# Nanobody design against an Opisthorchiidae UPAR/Ly6 domain-containing protein

Target, a UPAR/Ly6 domain-containing protein from Opisthorchiidae: MIIFLFAALVLKASQAQDDGPRFSCYHTRDLNFNPDTATILPNCQNCVLEETFSAGRLIAVNRLCVGKTCQSFQHVYNGNGQNRYCCTSQLCNVDKETAEKCRT

Starting nanobody (both chains are numbered sequentially): QVQLVETGGGLVQAGGSLRLSCAASGRTSGISIMAWFRQAPGTEREFVALINRGGKTAYADSVKGRFVISRDNDKNMAYLQMNSLKSEDTAIYYCGARDYKLRPSSNYYDPMDYWGQGTQVTVSS

Computed backbone of the complex, before any changes:
């Protein structure tokens, strides 16, 4: 009986630590980002800034509120592809420089 | 340079209401975000609410539905209306502000560019 109670407490504590800290993130796909009017979502585990390049030009920047799974990558080749910056600070996806300094 | 000054803290009974004010002064034209954070003894500073210049808001789950953030852009003021106060709301409340033109220092991850010195809110049962 005592052993079962001890095991239950350990499992509960272990699961609580998986939540981690939460942040607010910009969440918008607008053609022109404006931090004064952009939608902000709370309780995100990661913020994302994702750049899309075509023919050597930056054609889109997406800002997302996402959960636990977020992987940064730099996949722009011959002027085409995407760069993704995952970051864990309040509103860190405001721009590339901030997202890079707050990158996980 | 921006300075933030909080007012309106005090002692209030559980179930009561309190309104905090934050006045921003100095070079305020670049301030996009105004926010409230709080810190109880023995804890880390935690997010409460934020508002951008266009009025979009975000709240911590623990205060959603009870607290309302607002701002007056012409006066460079932010407000926190705190309703249905609980003993766990007892903390020092800090105003924060973020300038969209500033870049963070190299290894520093501060969520706000400017902080006030805080105002005490005490909720008695």

All structures and binding outcomes here are computed predictions, not laboratory measurements.

## Variant 1

Q: What happens on changing the binder's glycine 54 to proline in CDR2 and serine 105 to lysine in CDR3?

A: Predicted binding is weaker, and no reliable pose emerges. Gly54 makes a backbone-to-backbone hydrogen bond with target Asp36, which proline's rigid ring may disturb. Lys105 could also put positive charge near target Lys101. Either might be responsible.

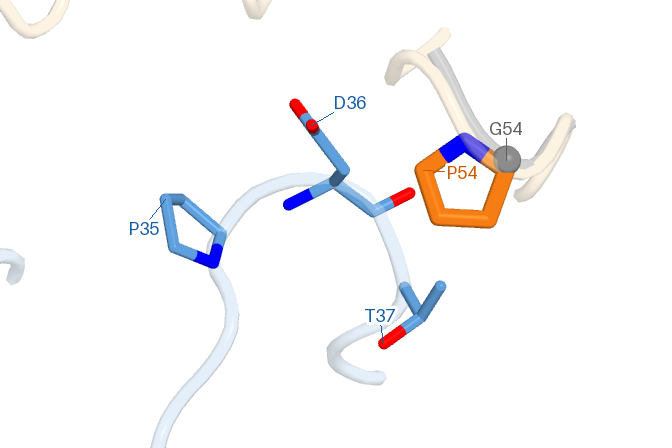
Glycine 54 to proline, overlaid on the earlier pose near target Pro35, Asp36 and Thr37, with the old side chain gray, the new orange and target residues blue. Here and below, any dashes link polar atoms that lie close in one sampled model; only those that persist from model to model count as bonds in the text.

## Variant 2

Q: What about threonine 57 to proline in CDR2, with serine 105 to alanine?

A: The calculation disfavors the pair and leaves the binder's placement uncertain. Thr57 and Ser105 only graze target Ile40 and Lys101, respectively, so altered loop shape seems likelier than lost contact.

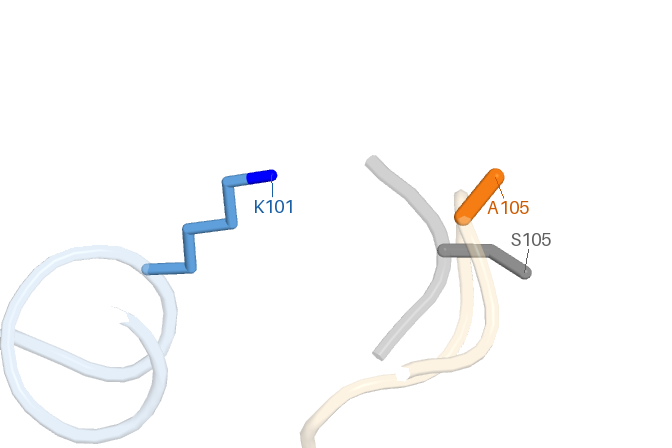
Serine 105 to alanine, with target Lys101.

## Variant 3

Q: Suppose we change glycine 30 to serine in CDR1, asparagine 52 to arginine in CDR2 and proline 104 to serine in CDR3?

A: This is a poorer predicted binder, with no dependable pose. Binder Asn52 hydrogen-bonds to the target backbone at Pro35, Asp36 and Ala38, a close fit that long arginine probably cannot copy. The variant also removes Pro104, which rests against target Thr98, and Gly30, which makes no lasting contact, so the cause is not isolated.

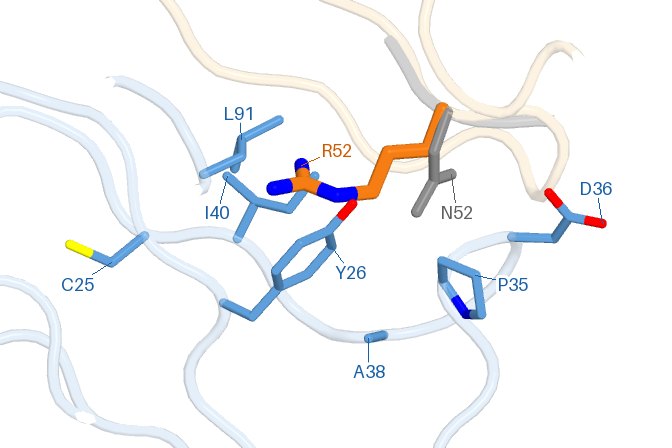
Asparagine 52 to arginine, overlaid on the earlier pose near target Pro35, Asp36, Ala38 and Ile40.

## Variant 4

Q: How does proline 111 to tyrosine in CDR3 fare?

A: It is predicted to boost binding greatly and becomes the incumbent. Pro111 lies against target Gln90, whereas Tyr111 has no persistent contact. The gains are nearby: binder Tyr109 meets target Pro21 and forms a backbone hydrogen bond with Gln90, while binder Asn107 reaches target Cys102. The substitution may let the loop settle differently.

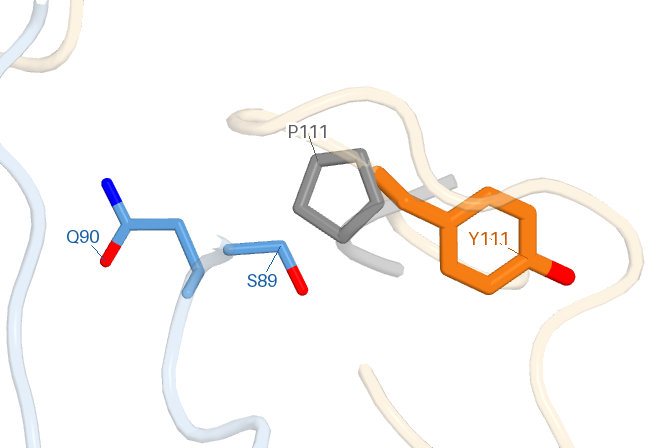
Proline 111 to tyrosine, with target Ser89 and Gln90.

## Variant 5

Q: What follows from asparagine 52 to arginine, serine 105 to glycine and serine 106 to glycine?

A: Predicted binding is much weaker, and the model cannot place the binder confidently. Arginine again threatens Asn52's hydrogen bonds. The serines only brush the target around Lys101, but adjacent glycines could also make CDR3 too flexible.

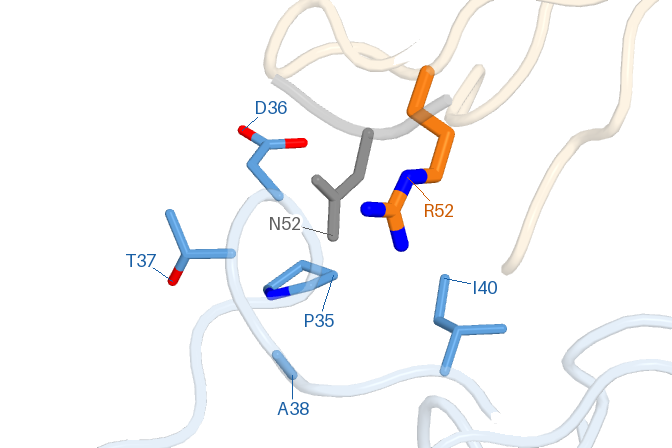
Asparagine 52 to arginine, with target Pro35 through Ala38 and Ile40.

## Variant 6

Q: And serine 105 to asparagine alone?

A: The calculation strongly disfavors it, yielding no trustworthy pose. Ser105's marginal contact with target Lys101 does not explain so large an effect.

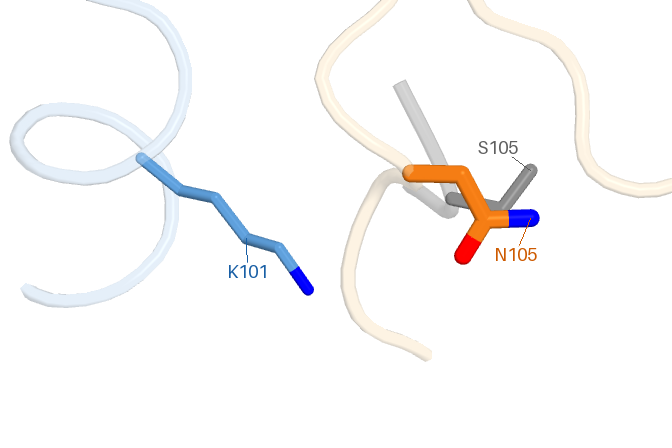
Serine 105 to asparagine, with target Lys101.

## Variant 7

Q: What if serine 105 to asparagine comes with isoleucine 31 to valine in CDR1 and methionine 112 to tyrosine in CDR3?

A: Predicted binding is stronger, and this becomes the incumbent. None of the new residues steadily touches the target, but the pose shifts. Binder Tyr100 gains a hydrogen bond to target Tyr26 and packing against Val94. Binder Arg103, Pro104 and Asn107 lose their packing against target Glu97, Thr98 and Cys102, respectively, and Arg103 nears the like-charged target Lys101. Since Asn105 alone is disfavored, its effect appears to depend on the accompanying substitutions.

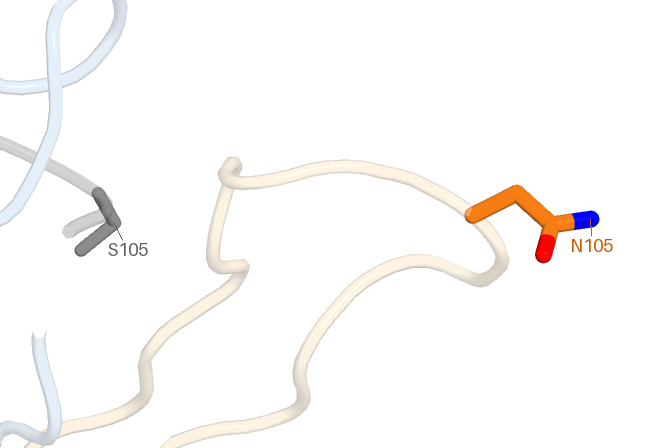
Serine 105 to asparagine, with the old binder overlaid on the new pose and no target residue near enough to draw.

## Variant 8

Q: What comes of aspartate 99 to serine and leucine 102 to lysine, both in CDR3?

A: The pair is favored by the calculation and carried forward as the incumbent. Neither position holds a target contact before or after. Elsewhere, binder Lys56 settles against target Ala38 and Thr39, and binder Asp110 no longer sits near target Glu97. Easing that repulsion may help, as may a more positive loop facing an acidic surface.

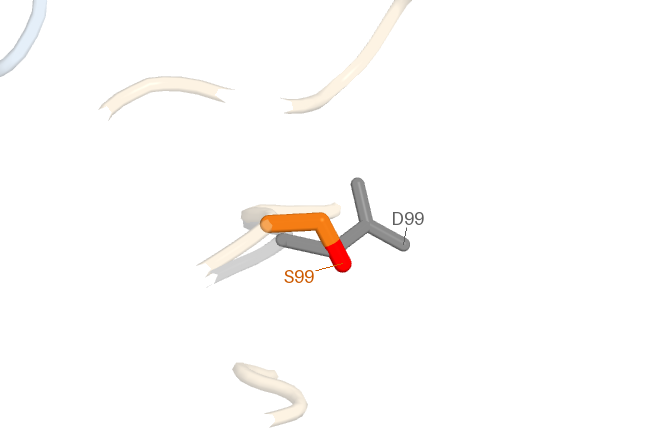
Aspartate 99 to serine, with no target residue near enough to draw.

## Variant 9

Q: Does tyrosine 59 to phenylalanine in CDR2 matter?

A: Predicted binding is essentially unchanged, so the incumbent stays. Tyr59 skims target Pro42 and Asn43, and Phe59 only Pro42. Binder Tyr109 gains packing against target Phe33, while binder Asn52 loses it against target Ile40. The hydroxyl seems dispensable.

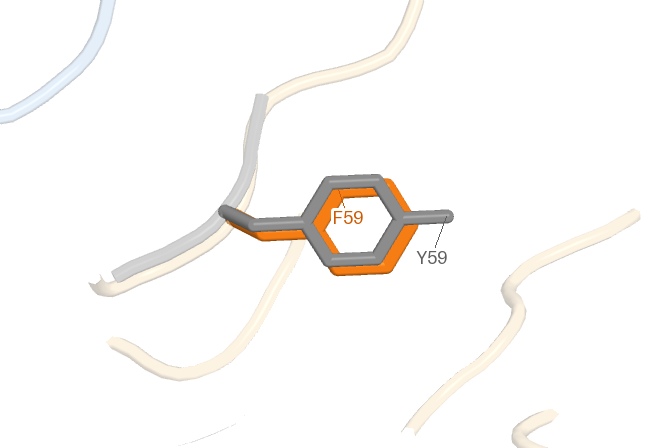
Tyrosine 59 to phenylalanine, with no target residue in drawing range.

## Variant 10

Q: What happens on returning serine 99 to aspartate and tyrosine 112 to methionine?

A: This is a far poorer predicted binder. Neither position grips the target, yet the pose moves. Binder Arg103 and Pro104 regain their packing against target Glu97 and Thr98, but binder Ser32 loses its hydrogen bond to target Asp36, and Lys56 leaves target Ala38 and Thr39. Ser99, Tyr112 or both seem to support the incumbent's pose indirectly.

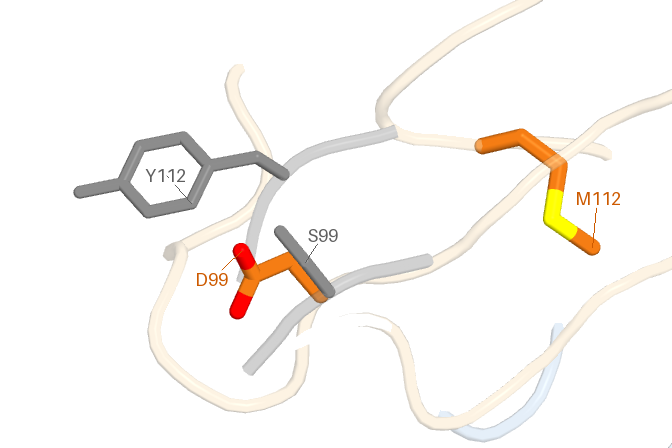
Tyrosine 112 to methionine and serine 99 to aspartate, with the old binder overlaid on the new pose and no target residue in range.

## Variant 11

Q: How about tyrosine 108 to glutamine in CDR3?

A: The calculation rates it about level with the incumbent, which remains. Tyr108 lies against target Asp95 and Lys96. Gln108 keeps the Asp95 contact and trades Lys96 for a hydrogen bond to the backbone of Glu97, apparently an even exchange.

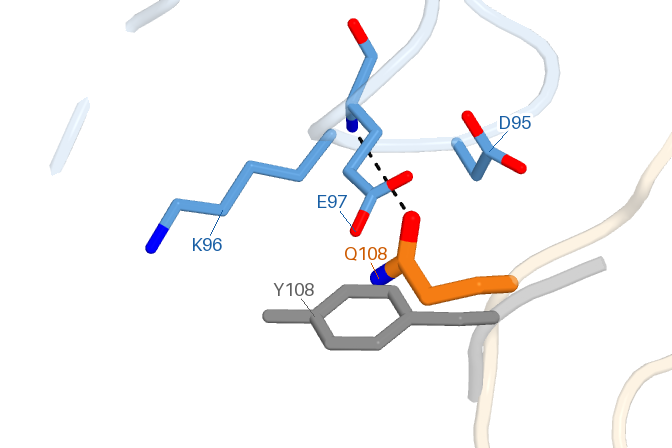
Tyrosine 108 to glutamine, with target Asp95, Lys96 and Glu97.

## Variant 12

Q: What does glycine 54 to asparagine do?

A: It is predicted to diminish binding sharply. Asn54 keeps the backbone bond to target Asp36 and adds contact with Thr37, and binder Arg53 gains a salt bridge to Asp36. However, binder Asn52 loses its hydrogen bond to target Pro35 and its packing against Ile40, and binder Lys56 loses its bond to Thr37's backbone. A side chain here seems to unseat its neighbors.

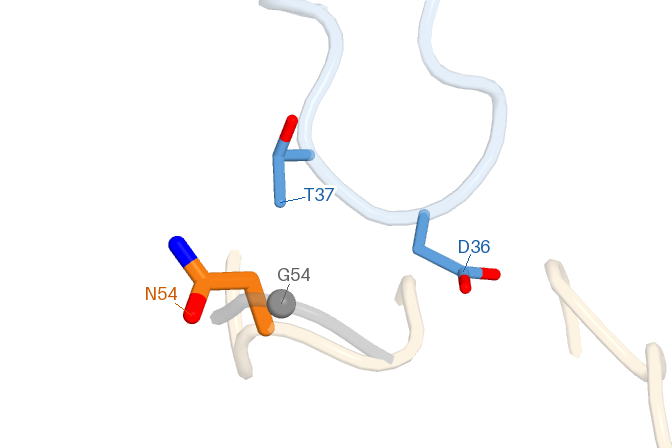
Glycine 54 to asparagine, with target Asp36 and Thr37.

## Variant 13

Q: Consider serine 32 to tyrosine in CDR1, with arginine 53 to tyrosine and tyrosine 59 to tryptophan in CDR2. What results?

A: Predicted binding falls steeply, and no convincing pose is found. Binder Ser32 hydrogen-bonds to target Asp36 and the backbone of Pro35, and Arg53 leans on Asp36. Aromatic rings may crowd this polar site, though the more peripheral Trp59 could contribute too.

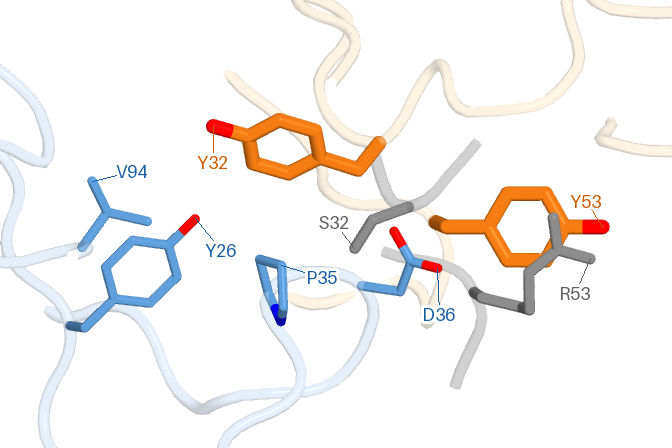
Serine 32 to tyrosine and arginine 53 to tyrosine, with target Tyr26, Pro35, Asp36 and Val94.

## Variant 14

Q: What about tyrosine 108 to asparagine?

A: Predicted binding holds about steady, and the incumbent is kept. Asn108 gives up target Lys96, rests against Asp95 and Glu97, and hydrogen-bonds to Glu97's backbone. As with glutamine, an amide seems able to stand in for the ring.

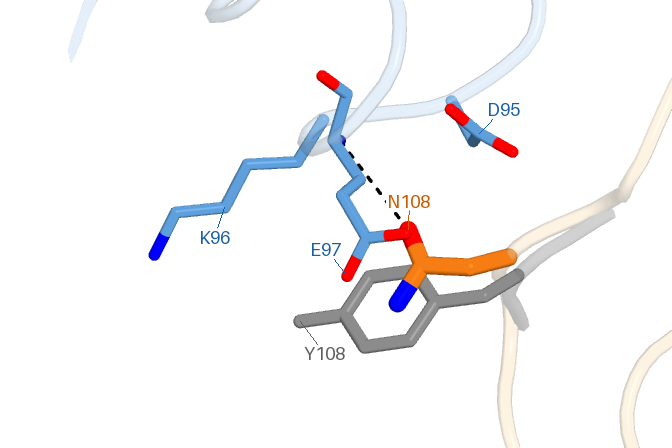
Tyrosine 108 to asparagine, with target Asp95, Lys96 and Glu97.

## Variant 15

Q: And glycine 54 to tyrosine?

A: The calculation heavily disfavors it. Tyr54 presses against target Asp36 and Thr37, but the backbone bond disappears and the pose shifts. Binder Ile33 leaves target Leu91, and binder Asn52 loses its hold on Pro35 and its packing against Asp36. New contacts, including a salt bridge from binder Arg53 to Asp36, do not compensate. Again, the position seems to need glycine's small size or backbone freedom.

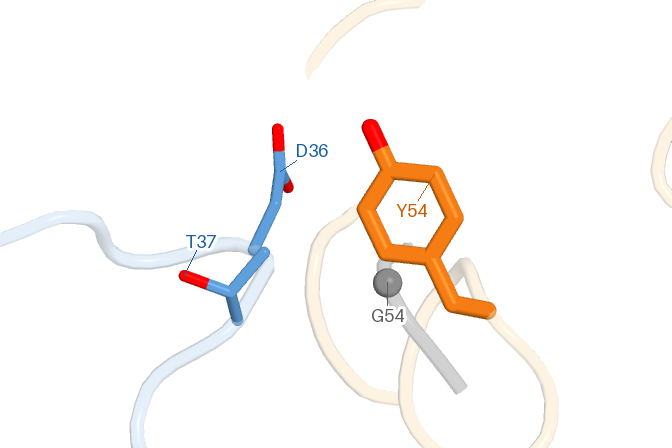
Glycine 54 to tyrosine, with target Asp36 and Thr37.

## Variant 16

Q: What if we combine isoleucine 33 to methionine in CDR1, glycine 54 to leucine and tyrosine 100 to phenylalanine in CDR3?

A: The result is a much poorer predicted binder with an unresolved pose. Leu54 adds bulk where other side chains are disfavored, Phe100 lacks the hydroxyl that can bond to target Tyr26, and Met33 may fit target Leu91 differently. Their effects cannot be separated.

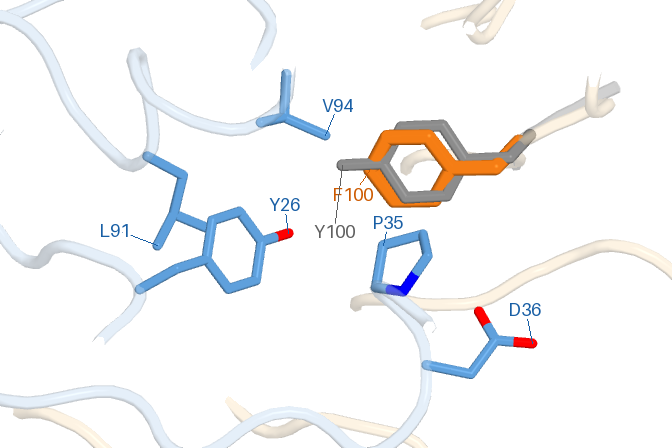
Tyrosine 100 to phenylalanine, with target Tyr26, Pro35, Asp36, Leu91 and Val94.

## Variant 17

Q: How do valine 31 to isoleucine and tyrosine 100 to lysine fare together?

A: Predicted binding is weaker, so the incumbent stands. Lys100 forms a salt bridge with target Asp36, giving up tyrosine's bond to Tyr26 and its packing against Pro35 and Val94. The pose shifts, adding contacts at target Gln90 and Leu91 but pulling binder Lys56 off Ala38 and Thr39. Losing the ring is a plausible cause, although Ile31, which has no steady contact, could act indirectly.

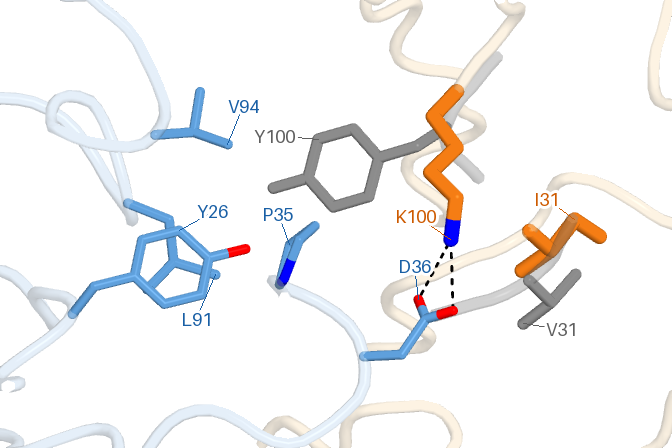
Tyrosine 100 to lysine and valine 31 to isoleucine, with target Tyr26, Pro35, Asp36, Leu91 and Val94.

## What the predictions favor

The best design is variant 8, a far better predicted binder than the start, with a confidently modelled interface. It carries Val31, Ser99, Lys102, Asn105, Tyr111 and Tyr112, none of which steadily contacts the target.

Final sequence: QVQLVETGGGLVQAGGSLRLSCAASGRTSGVSIMAWFRQAPGTEREFVALINRGGKTAYADSVKGRFVISRDNDKNMAYLQMNSLKSEDTAIYYCGARSYKKRPNSNYYDYYDYWGQGTQVTVSS

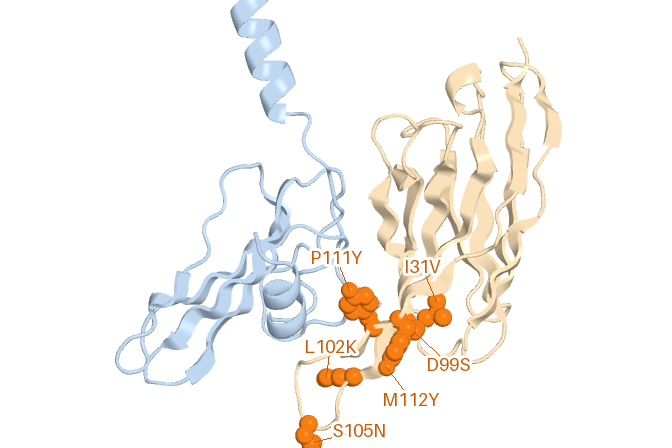
The final complex, with the target pale blue, the binder pale orange and side chains that differ from the start as orange spheres.

Along the target loop from Pro35 to Thr39, the predictions favor hydrogen bonding, largely to backbone, from the binder's small polar Ser32 and Asn52, its Gly54 and its Lys56. Nonpolar contacts flank this loop, with binder Ile33 against target Leu91, and binder Leu50 and Ala58 against target Ile40.

In CDR3, aromatic Tyr100 and Tyr109 cover target Pro35 and Val94, with Tyr100 also bonding to Tyr26. Binder Arg98 bonds to the backbone of target Gln90, and Arg103 pairs with target Glu97. Position 108 accepts tyrosine or an amide, and position 59 tyrosine or phenylalanine. Away from the contacts, the predictions favor keeping Tyr111, and Ser99 together with Tyr112.

They argue most clearly against replacing Gly54. Arginine at 52, aromatics at 32 and 53, and replacements for Tyr100 also look unpromising, though each appears only in combination. Above all, avoid trading the hydrogen bonds around target Asp36 for a salt bridge to it, since no variant that gains that bridge is favored.